Client: What is the target?

Consultant: It is an acyl carrier protein from Nocardia terpenica.

Client: Here is its sequence: MNESTAADLHAQVRKIVAAVLDIDETELTDESSFIDDFDADSLQVIEMFSRFEKFLGVKVPNEDEVEMDNLPQAYALVAAHRHEVVNA

And here is the starting antibody Fv: VH: EVQLVESGGGLIQPGGSLRLSCAASGFTFSDNYMSWVRQAPGKGLEWVSVIGSEDNTFYADSVKGRFTISRDNSKNTLYLQMSSLRAEDTAVYYCARIGKNDESYWGQGTMVTVSS VL: DIQMTQSPFTLSASVGDRVTITCRASQSIRKNLNWYQQKPGKAPKLLIYAASNLASGVPSRFSGSESGTDFTLTISSLQPEDFATYYCQQIRSLPWTFGQGTKVEIK

In silico complex, binder last:
């Protein structure tokens, strides 16, 4: 009972990241650095984690030392910590 | 108009506990991260804690394990539960929304004095 | 942790003077720096966000600039209401850290 595919999960991650950074999704590539290309800060990273939990069922590691600066890192984080949704 | 109003400060002995409150208005409280920043008398500003919109929490090392940040979105209120208080916790405590944009808001602060 | 080294700690100036306050970050923070003004008994007030953007309602005599890890707050012509303490803050990484403050005093 899989409610999403890997491609669908990646699309949702990209949408969340673009919204938090206040940019168009087309500005994001796998080579984009959130810090270097879009000047991301700790507040924006906190917000990304909050939305991953809310919308993707991810149990984000509860510490500010988790490194996430590009889409491949975000995909890996979400995939590694996603929980099967039991209740909506 | 955005307002942040702190309360709950006072004089407490070392080892004691105290709960600070921050009443918020004028913005969508539930969608925002909120923080506490403190300032010891005659000293600079020190970040204490921040809470995100999904109640994820972060703490300065100096207070980790002793302070708990929380929020009640139904009351638009931010809290700081302080325990095992020490003399070095003596400060004015500000409730703040801090960001990289023009939307930075601070309350007027509440004084906590930890003294024998 | 990222350390913010602010200088000078105290600055004496007259109305009309050009005032310059600096902060140096111990590592790159890009533009993740806020400047605040604080008057005695009051909360900090945002002056500059993202290193160089003037906050709403702040007079144009205030400006911010950066070069590498060096950040500068400038008051082009000091006014009586500008005697206060000024702080920089980095928001690149937790723990968020502030400079130690610059008290601008009347000469």
């Amino acid at each position: 009972m899989n409610e999403s595919t890997a491609a669908d999960l990646h699309a949702q991650v990209r949408k969340i990241v673009a919204a938090v950074l206040d940019i168009d999704e087309t500005e994001l590539t796998d080579e984009s650095s959130f810090i270097d290309d879009f000047d991301a800060d700790s507040l924006q990273v906190i917000e990304m984690f909050s939305r991953f939990e809310k919308f993707l069922g991810v149990k984000v590691p509860n510490e500010d030392e988790v490194e996430m600066d590009n889409l491949p890192q975000a995909y890996a984080l979400v995939a590694a910590h996603r929980h099967e949704v039991v209740n909506a | 108009e955005v307002q942040l109003v702190e309360s709950g400060g006072g004089l407490i002995q070392p080892g004691g506990s105290l709960r600070l409150s921050c009443a918020a208005s004028g913005f969508t409280f539930s969608d925002n991260y909120m923080s506490w920043v403190r300032q010891a008398p005659g000293k600079g500003l020190e970040w204490v804690s921040v809470i995100g919109s999904e109640d994820n929490t972060f703490y300065a090392d100096s207070v980790k394990g002793r302070f708990t940040i929380s929020r009640d979105n139904s009351k638009n209120t931010l809290y700081l539960q302080m325990s095992s208080l020490r003399a070095e916790d003596t400060a004015v405590y500000y409730c703040a929304r801090i960001g990289k944009n023009d939307e930075s808001y601070w309350g007027q602060g509440t004084m906590v004095t930890v003294s024998s | 942790d990222i350390q913010m080294t602010q200088s000078p700690f105290t600055l004496s100036a007259s109305v009309g003077d050009r005032v310059t306050i600096t902060c140096r970050a111990s590592q790159s923070i890009r533009k993740n720096l806020n400047w605040y003004q604080q008057k005695p008994g009051k909360a900090p007030k945002l002056l500059i966000y993202a290193a160089s953007n003037l906050a709403s309602g702040v007079p144009s005599r205030f400006s911010g600039s950066e070069s590498g890890t060096d950040f500068t707050l400038t008051i082009s012509s000091l006014q009586p209401e500008d005697f206060a303490t000024y702080y920089c803050q980095q928001i690149r990484s937790l723990p968020w850290t502030f400079g130690q403050g610059t008290k601008v005093e009347i000469k």

Which site are we looking at?

Consultant: It comprises helical residues I35, S42, L43, Q44, I46, F49, S50, E53 and K54, and loop residues D39, A40, D41, K59, E63 and D64. Numbering is sequential along each chain, and antibody residues are marked VH or VL. All structures and binding effects here are computational estimates that experiments would have to confirm. The starting Fv, our first working design, has no reliably predicted binding position.

Client: What does VL I91E do?

Consultant: The modelled interaction is about as strong as before. This adds an acid to CDR-L3, but neither version has a dependable pose from which to read contacts. We keep I91.

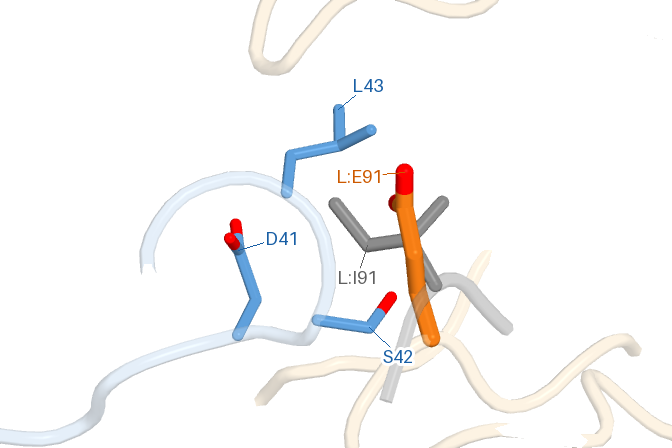
VL I91E is shown near target D41, S42 and L43, with the old side chain gray, the new one orange and target residues blue. Throughout, dashed lines are the polar contacts of just the one model drawn; the description keeps to bonds found in a majority of the models.

Client: And VL R92Y, next door?

Consultant: That mutant is inferior by the score, so it is dropped. An aromatic ring replaces a positive charge in CDR-L3, but the docking remains too uncertain to show a cause.

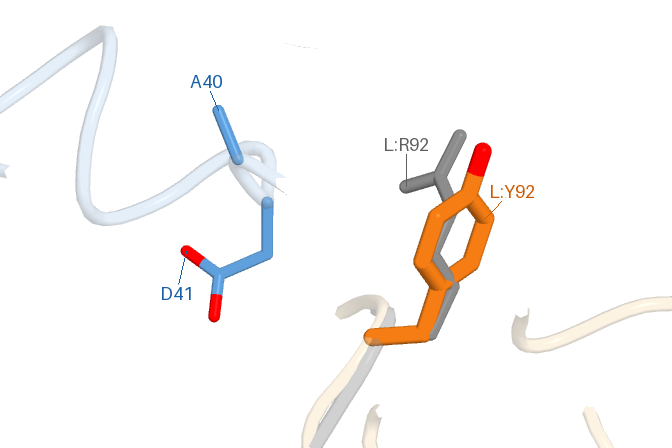
VL R92Y is shown near target A40 and D41, with the old binder laid onto the new pose.

Client: What about VL L94G?

Consultant: The modelled interface deteriorates, and L94 stays. Glycine removes a hydrophobic side chain and may loosen CDR-L3, though there are no trustworthy contacts to check.

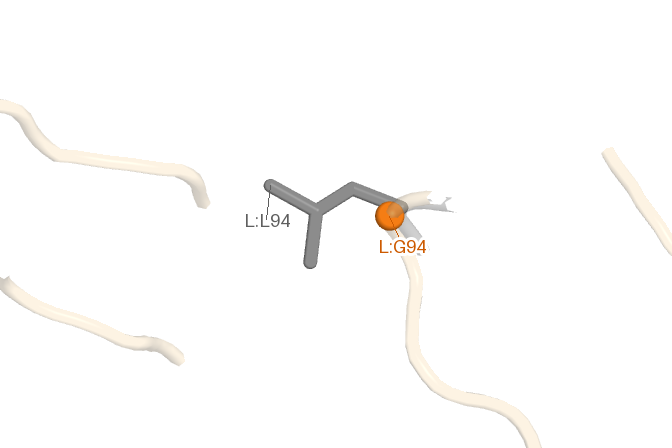
VL L94G is shown with the old binder laid onto the new pose and no target residue near enough to draw.

Client: How does VL R92I compare?

Consultant: It is level with the working design by the score. Trading charge for a branched hydrocarbon leaves the placement unresolved, and we retain R92.

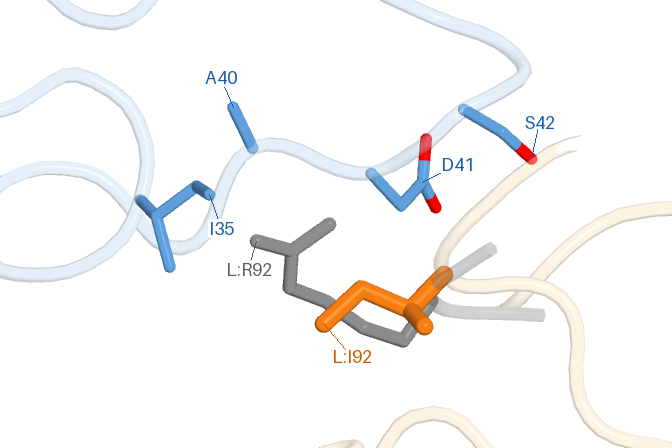
VL R92I is shown near target I35, A40, D41 and S42.

Client: What happens with VH G52D?

Consultant: The Fv is less likely to bind, by the model. Aspartate adds bulk and charge to CDR-H2, but without a credible pose I cannot blame either. Glycine remains.

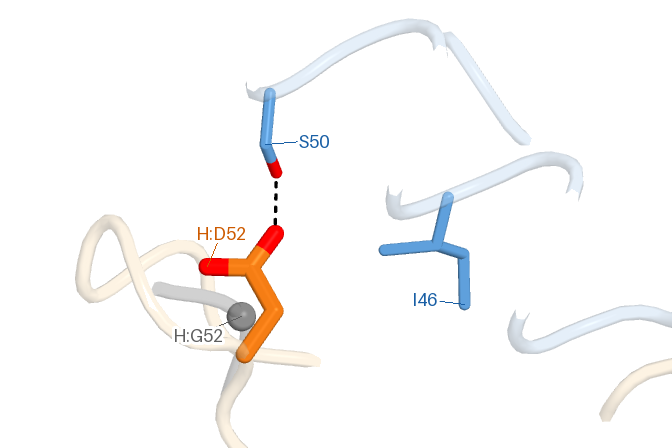
VH G52D is shown near target I46 and S50.

Client: And VL L94S?

Consultant: The modelled interaction gets weaker, and the pose is still uncertain. Serine and glycine both fall short, which suggests that leucine's bulk or hydrophobicity is useful here, so we keep it.

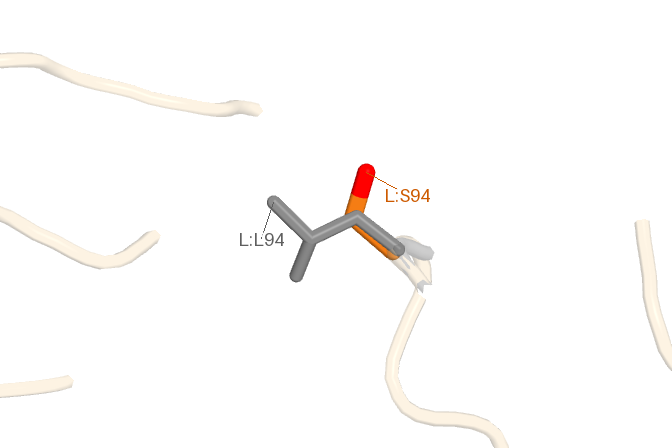
VL L94S is shown with the old binder laid onto the new pose and no target residue within drawing range.

Client: What does VH F58E give?

Consultant: It gives a mutant that is inferior by the score. Replacing a CDR-H2 ring with an acid may suit this acidic target poorly, but neither version docks convincingly enough to tell. F58 stays.

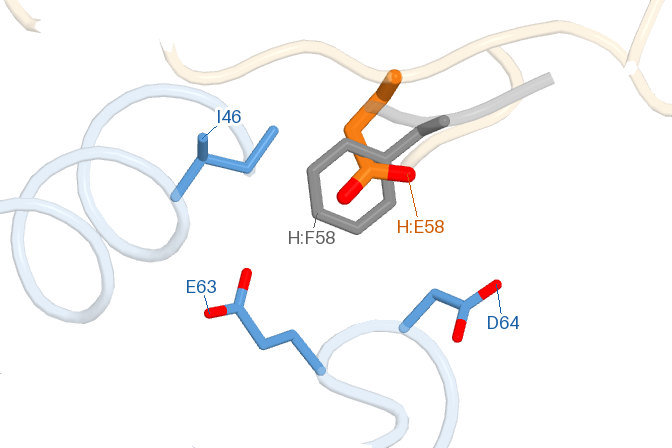
VH F58E is shown near target I46, E63 and D64.

Client: What about VH T57S?

Consultant: The modelled interface improves greatly, and a well-defined pose emerges. The serine only grazes target E63 and D64, so its contacts do not explain the gain. Losing threonine's methyl group may let CDR-H2 settle differently. This becomes the working design.

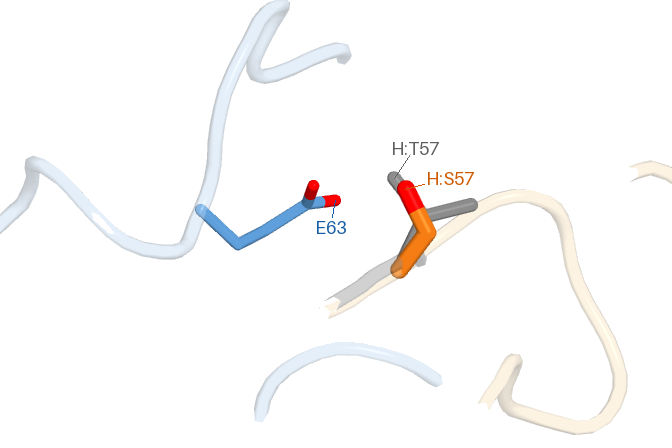
VH T57S is shown near target E63, with the old binder laid onto the new pose.

Client: What does VH Y59F do on that background?

Consultant: The modelled interaction gets stronger, and we carry the substitution forward. This CDR-H2 residue hydrogen-bonds to target D64 through its backbone both before and after. The tyrosine hydroxyl appears dispensable, but the unchanged contact does not reveal why removing it helps.

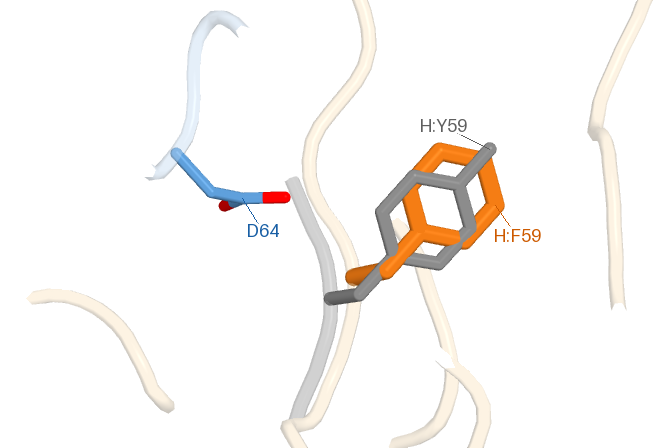
VH Y59F is shown near target D64.

Client: And VH V50Y?

Consultant: That mutant is far less likely to bind, by the model. The CDR-H2 valine rests against target I46, whereas with tyrosine the Fv no longer has a reliable pose. The large ring probably cannot fit where a compact hydrophobic side chain does. We keep V50.

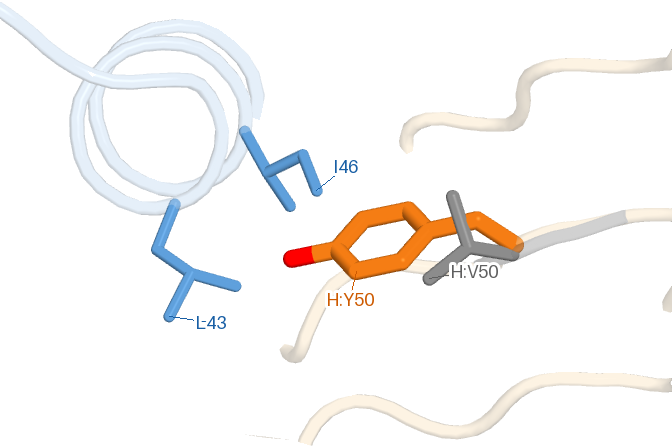
VH V50Y is shown near target L43 and I46, with the mutant laid onto the earlier design's pose.

Client: How does VH D55S fare?

Consultant: It is superior by the score and joins the working design. In CDR-H2, the aspartate forms a salt bridge with target K59 but also lies close to the like charge of target E53. Serine gives up that bridge, keeps the backbone hydrogen bond to E53 and adds another hydrogen bond to it. Turning repulsion into a polar contact plausibly outweighs the loss. Elsewhere, framework residue VH K64 gains a salt bridge with target D64, while VH E54 and N56 stop packing against target S50.

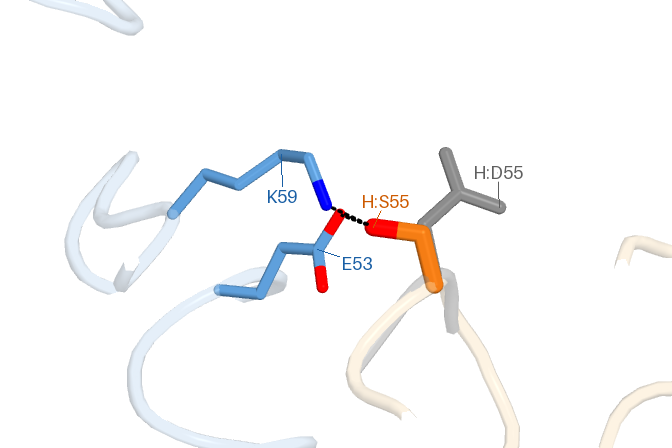
VH D55S is shown near target E53 and K59.

Client: What about VL N32R?

Consultant: The modelled interface deteriorates sharply. The CDR-L1 asparagine only brushes target D41, while arginine packs against it, forms salt bridges with D39 and D41, and hydrogen-bonds to the D39 backbone. VH Y33 also gains packing with target I46 and E47, and VL W96 with I46, though VH E54 loses its packing with target K54. These mostly attractive changes do not account for the result, a reminder that extra contacts need not make a better design. N32 stays.

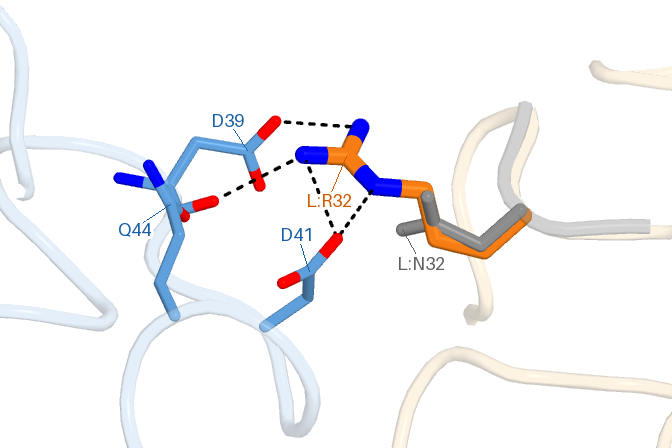
VL N32R is shown near target D39, D41 and Q44.

Client: What happens with VH S55R?

Consultant: The modelled interaction gets weaker, so serine remains. Arginine keeps the backbone hydrogen bond to target E53 and swaps serine's other hydrogen bond for packing and a salt bridge. VH E54 and N56 also regain their packing against target S50. However, the new positive charge lies near target K59. Aspartate and arginine each meet one opposite and one like charge here, which may be why neutral serine beats both.

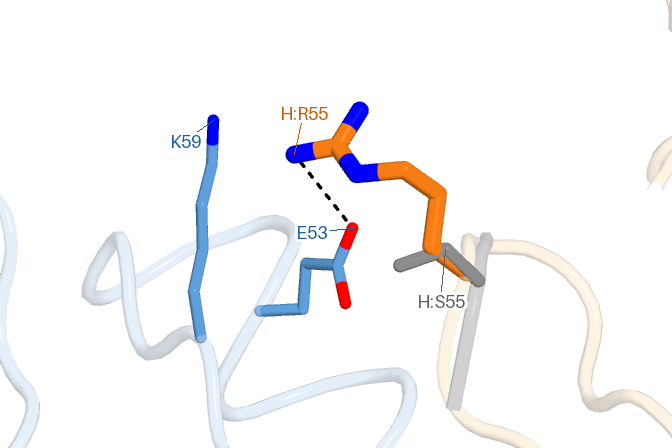
VH S55R is shown near target E53 and K59.

Client: And VL R30Y?

Consultant: The Fv becomes less likely to bind, by the model. Both side chains pack against target D39 from CDR-L1, but tyrosine offers a hydrogen bond where arginine makes a salt bridge. Charge pairing seems to matter at this acidic loop, and we retain R30.

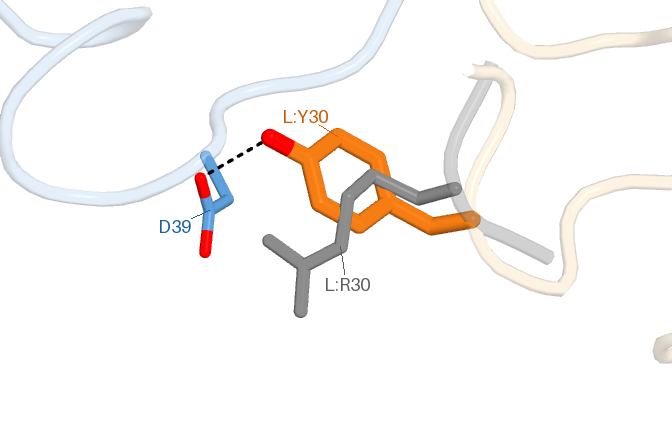
VL R30Y is shown near target D39.

Client: What does VH G99S change?

Consultant: The modelled interface is essentially as good as before. Glycine and serine alike make only glancing contact with target L43 from CDR-H3. VL W96 picks up packing against target I46 without a clear benefit, so the working design keeps G99.

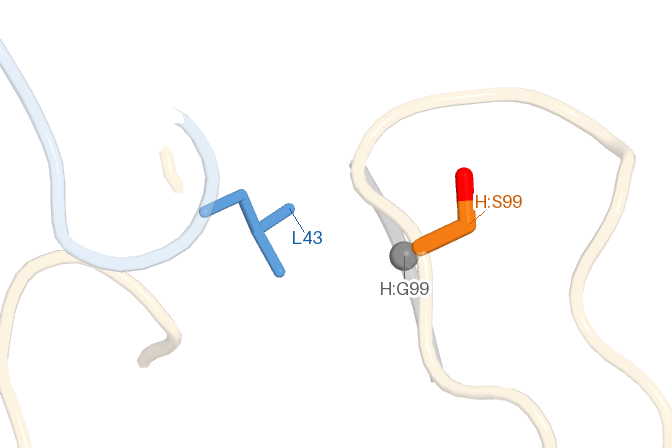
VH G99S is shown near target L43.

Client: And VL R92S?

Consultant: It is inferior by the score and is not adopted. Arginine packs against target D39 and D41, forms a salt bridge with D39, and hydrogen-bonds to the backbones of D39 and A40. Serine preserves only the backbone-to-backbone hydrogen bond with target S42, and the bridge between VH K64 and target D64 disappears too. Arginine's reach and charge probably help in this pose. The earlier tie with isoleucine involves an uncertain pose, so it says little about these contacts.

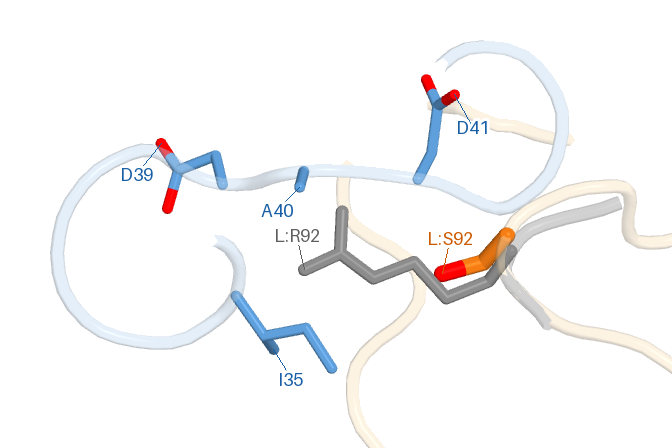
VL R92S is shown near target I35, D39, A40 and D41.

Client: Which design is best overall?

Consultant: The one carrying VH T57S, Y59F and D55S, which is far superior to the start by the score and has a confidently predicted interface. Its sequence is: VH: EVQLVESGGGLIQPGGSLRLSCAASGFTFSDNYMSWVRQAPGKGLEWVSVIGSESNSFFADSVKGRFTISRDNSKNTLYLQMSSLRAEDTAVYYCARIGKNDESYWGQGTMVTVSS VL: DIQMTQSPFTLSASVGDRVTITCRASQSIRKNLNWYQQKPGKAPKLLIYAASNLASGVPSRFSGSESGTDFTLTISSLQPEDFATYYCQQIRSLPWTFGQGTKVEIK

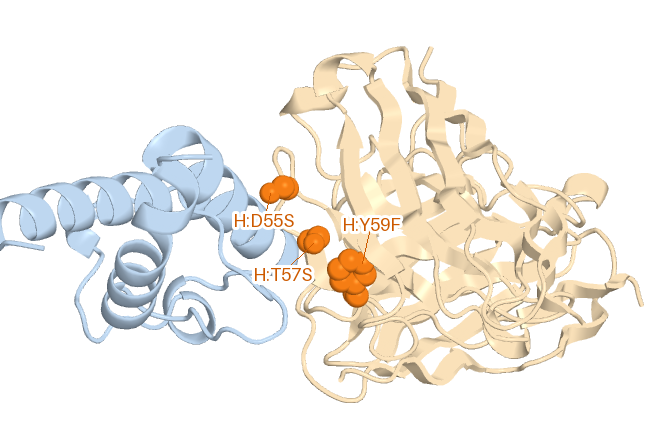
The final complex is shown with the target pale blue, the binder pale orange and the side chains that differ from the start as orange spheres.

Client: So what does this target want from a binder?

Consultant: The predictions favor positive side chains at its acidic loop, with VL R30 and R92 pairing with target D39 and VH K100 with D41. VH K64 does the same at target D64. Beside the acidic loop, target S42 hydrogen-bonds with VL W96 and the backbones of VL I91 and R92.

They also favor hydrophobic cover along the helix: VH Y33 and VL W96 on target L43, compact VH V50 on I46, and aromatic VH F58 on I46 and F49. In CDR-H2, VH N56 hydrogen-bonds to target I46, S50 and E53, and neutral VH S55 suits the mixed charges of E53 and K59. Serine at VH 57 and phenylalanine at VH 59 are preferred for reasons the contacts leave open. Several of these interface residues, including VH Y33, N56 and K100, have no mutants to test their importance.

By the model, avoid a large ring at VH 50, either charge at VH 55, arginine at VL 32, and giving up the arginines at VL 30 and 92. With less structural support, the predictions also disfavor acids at VH 52 and 58 and small residues at VL 94.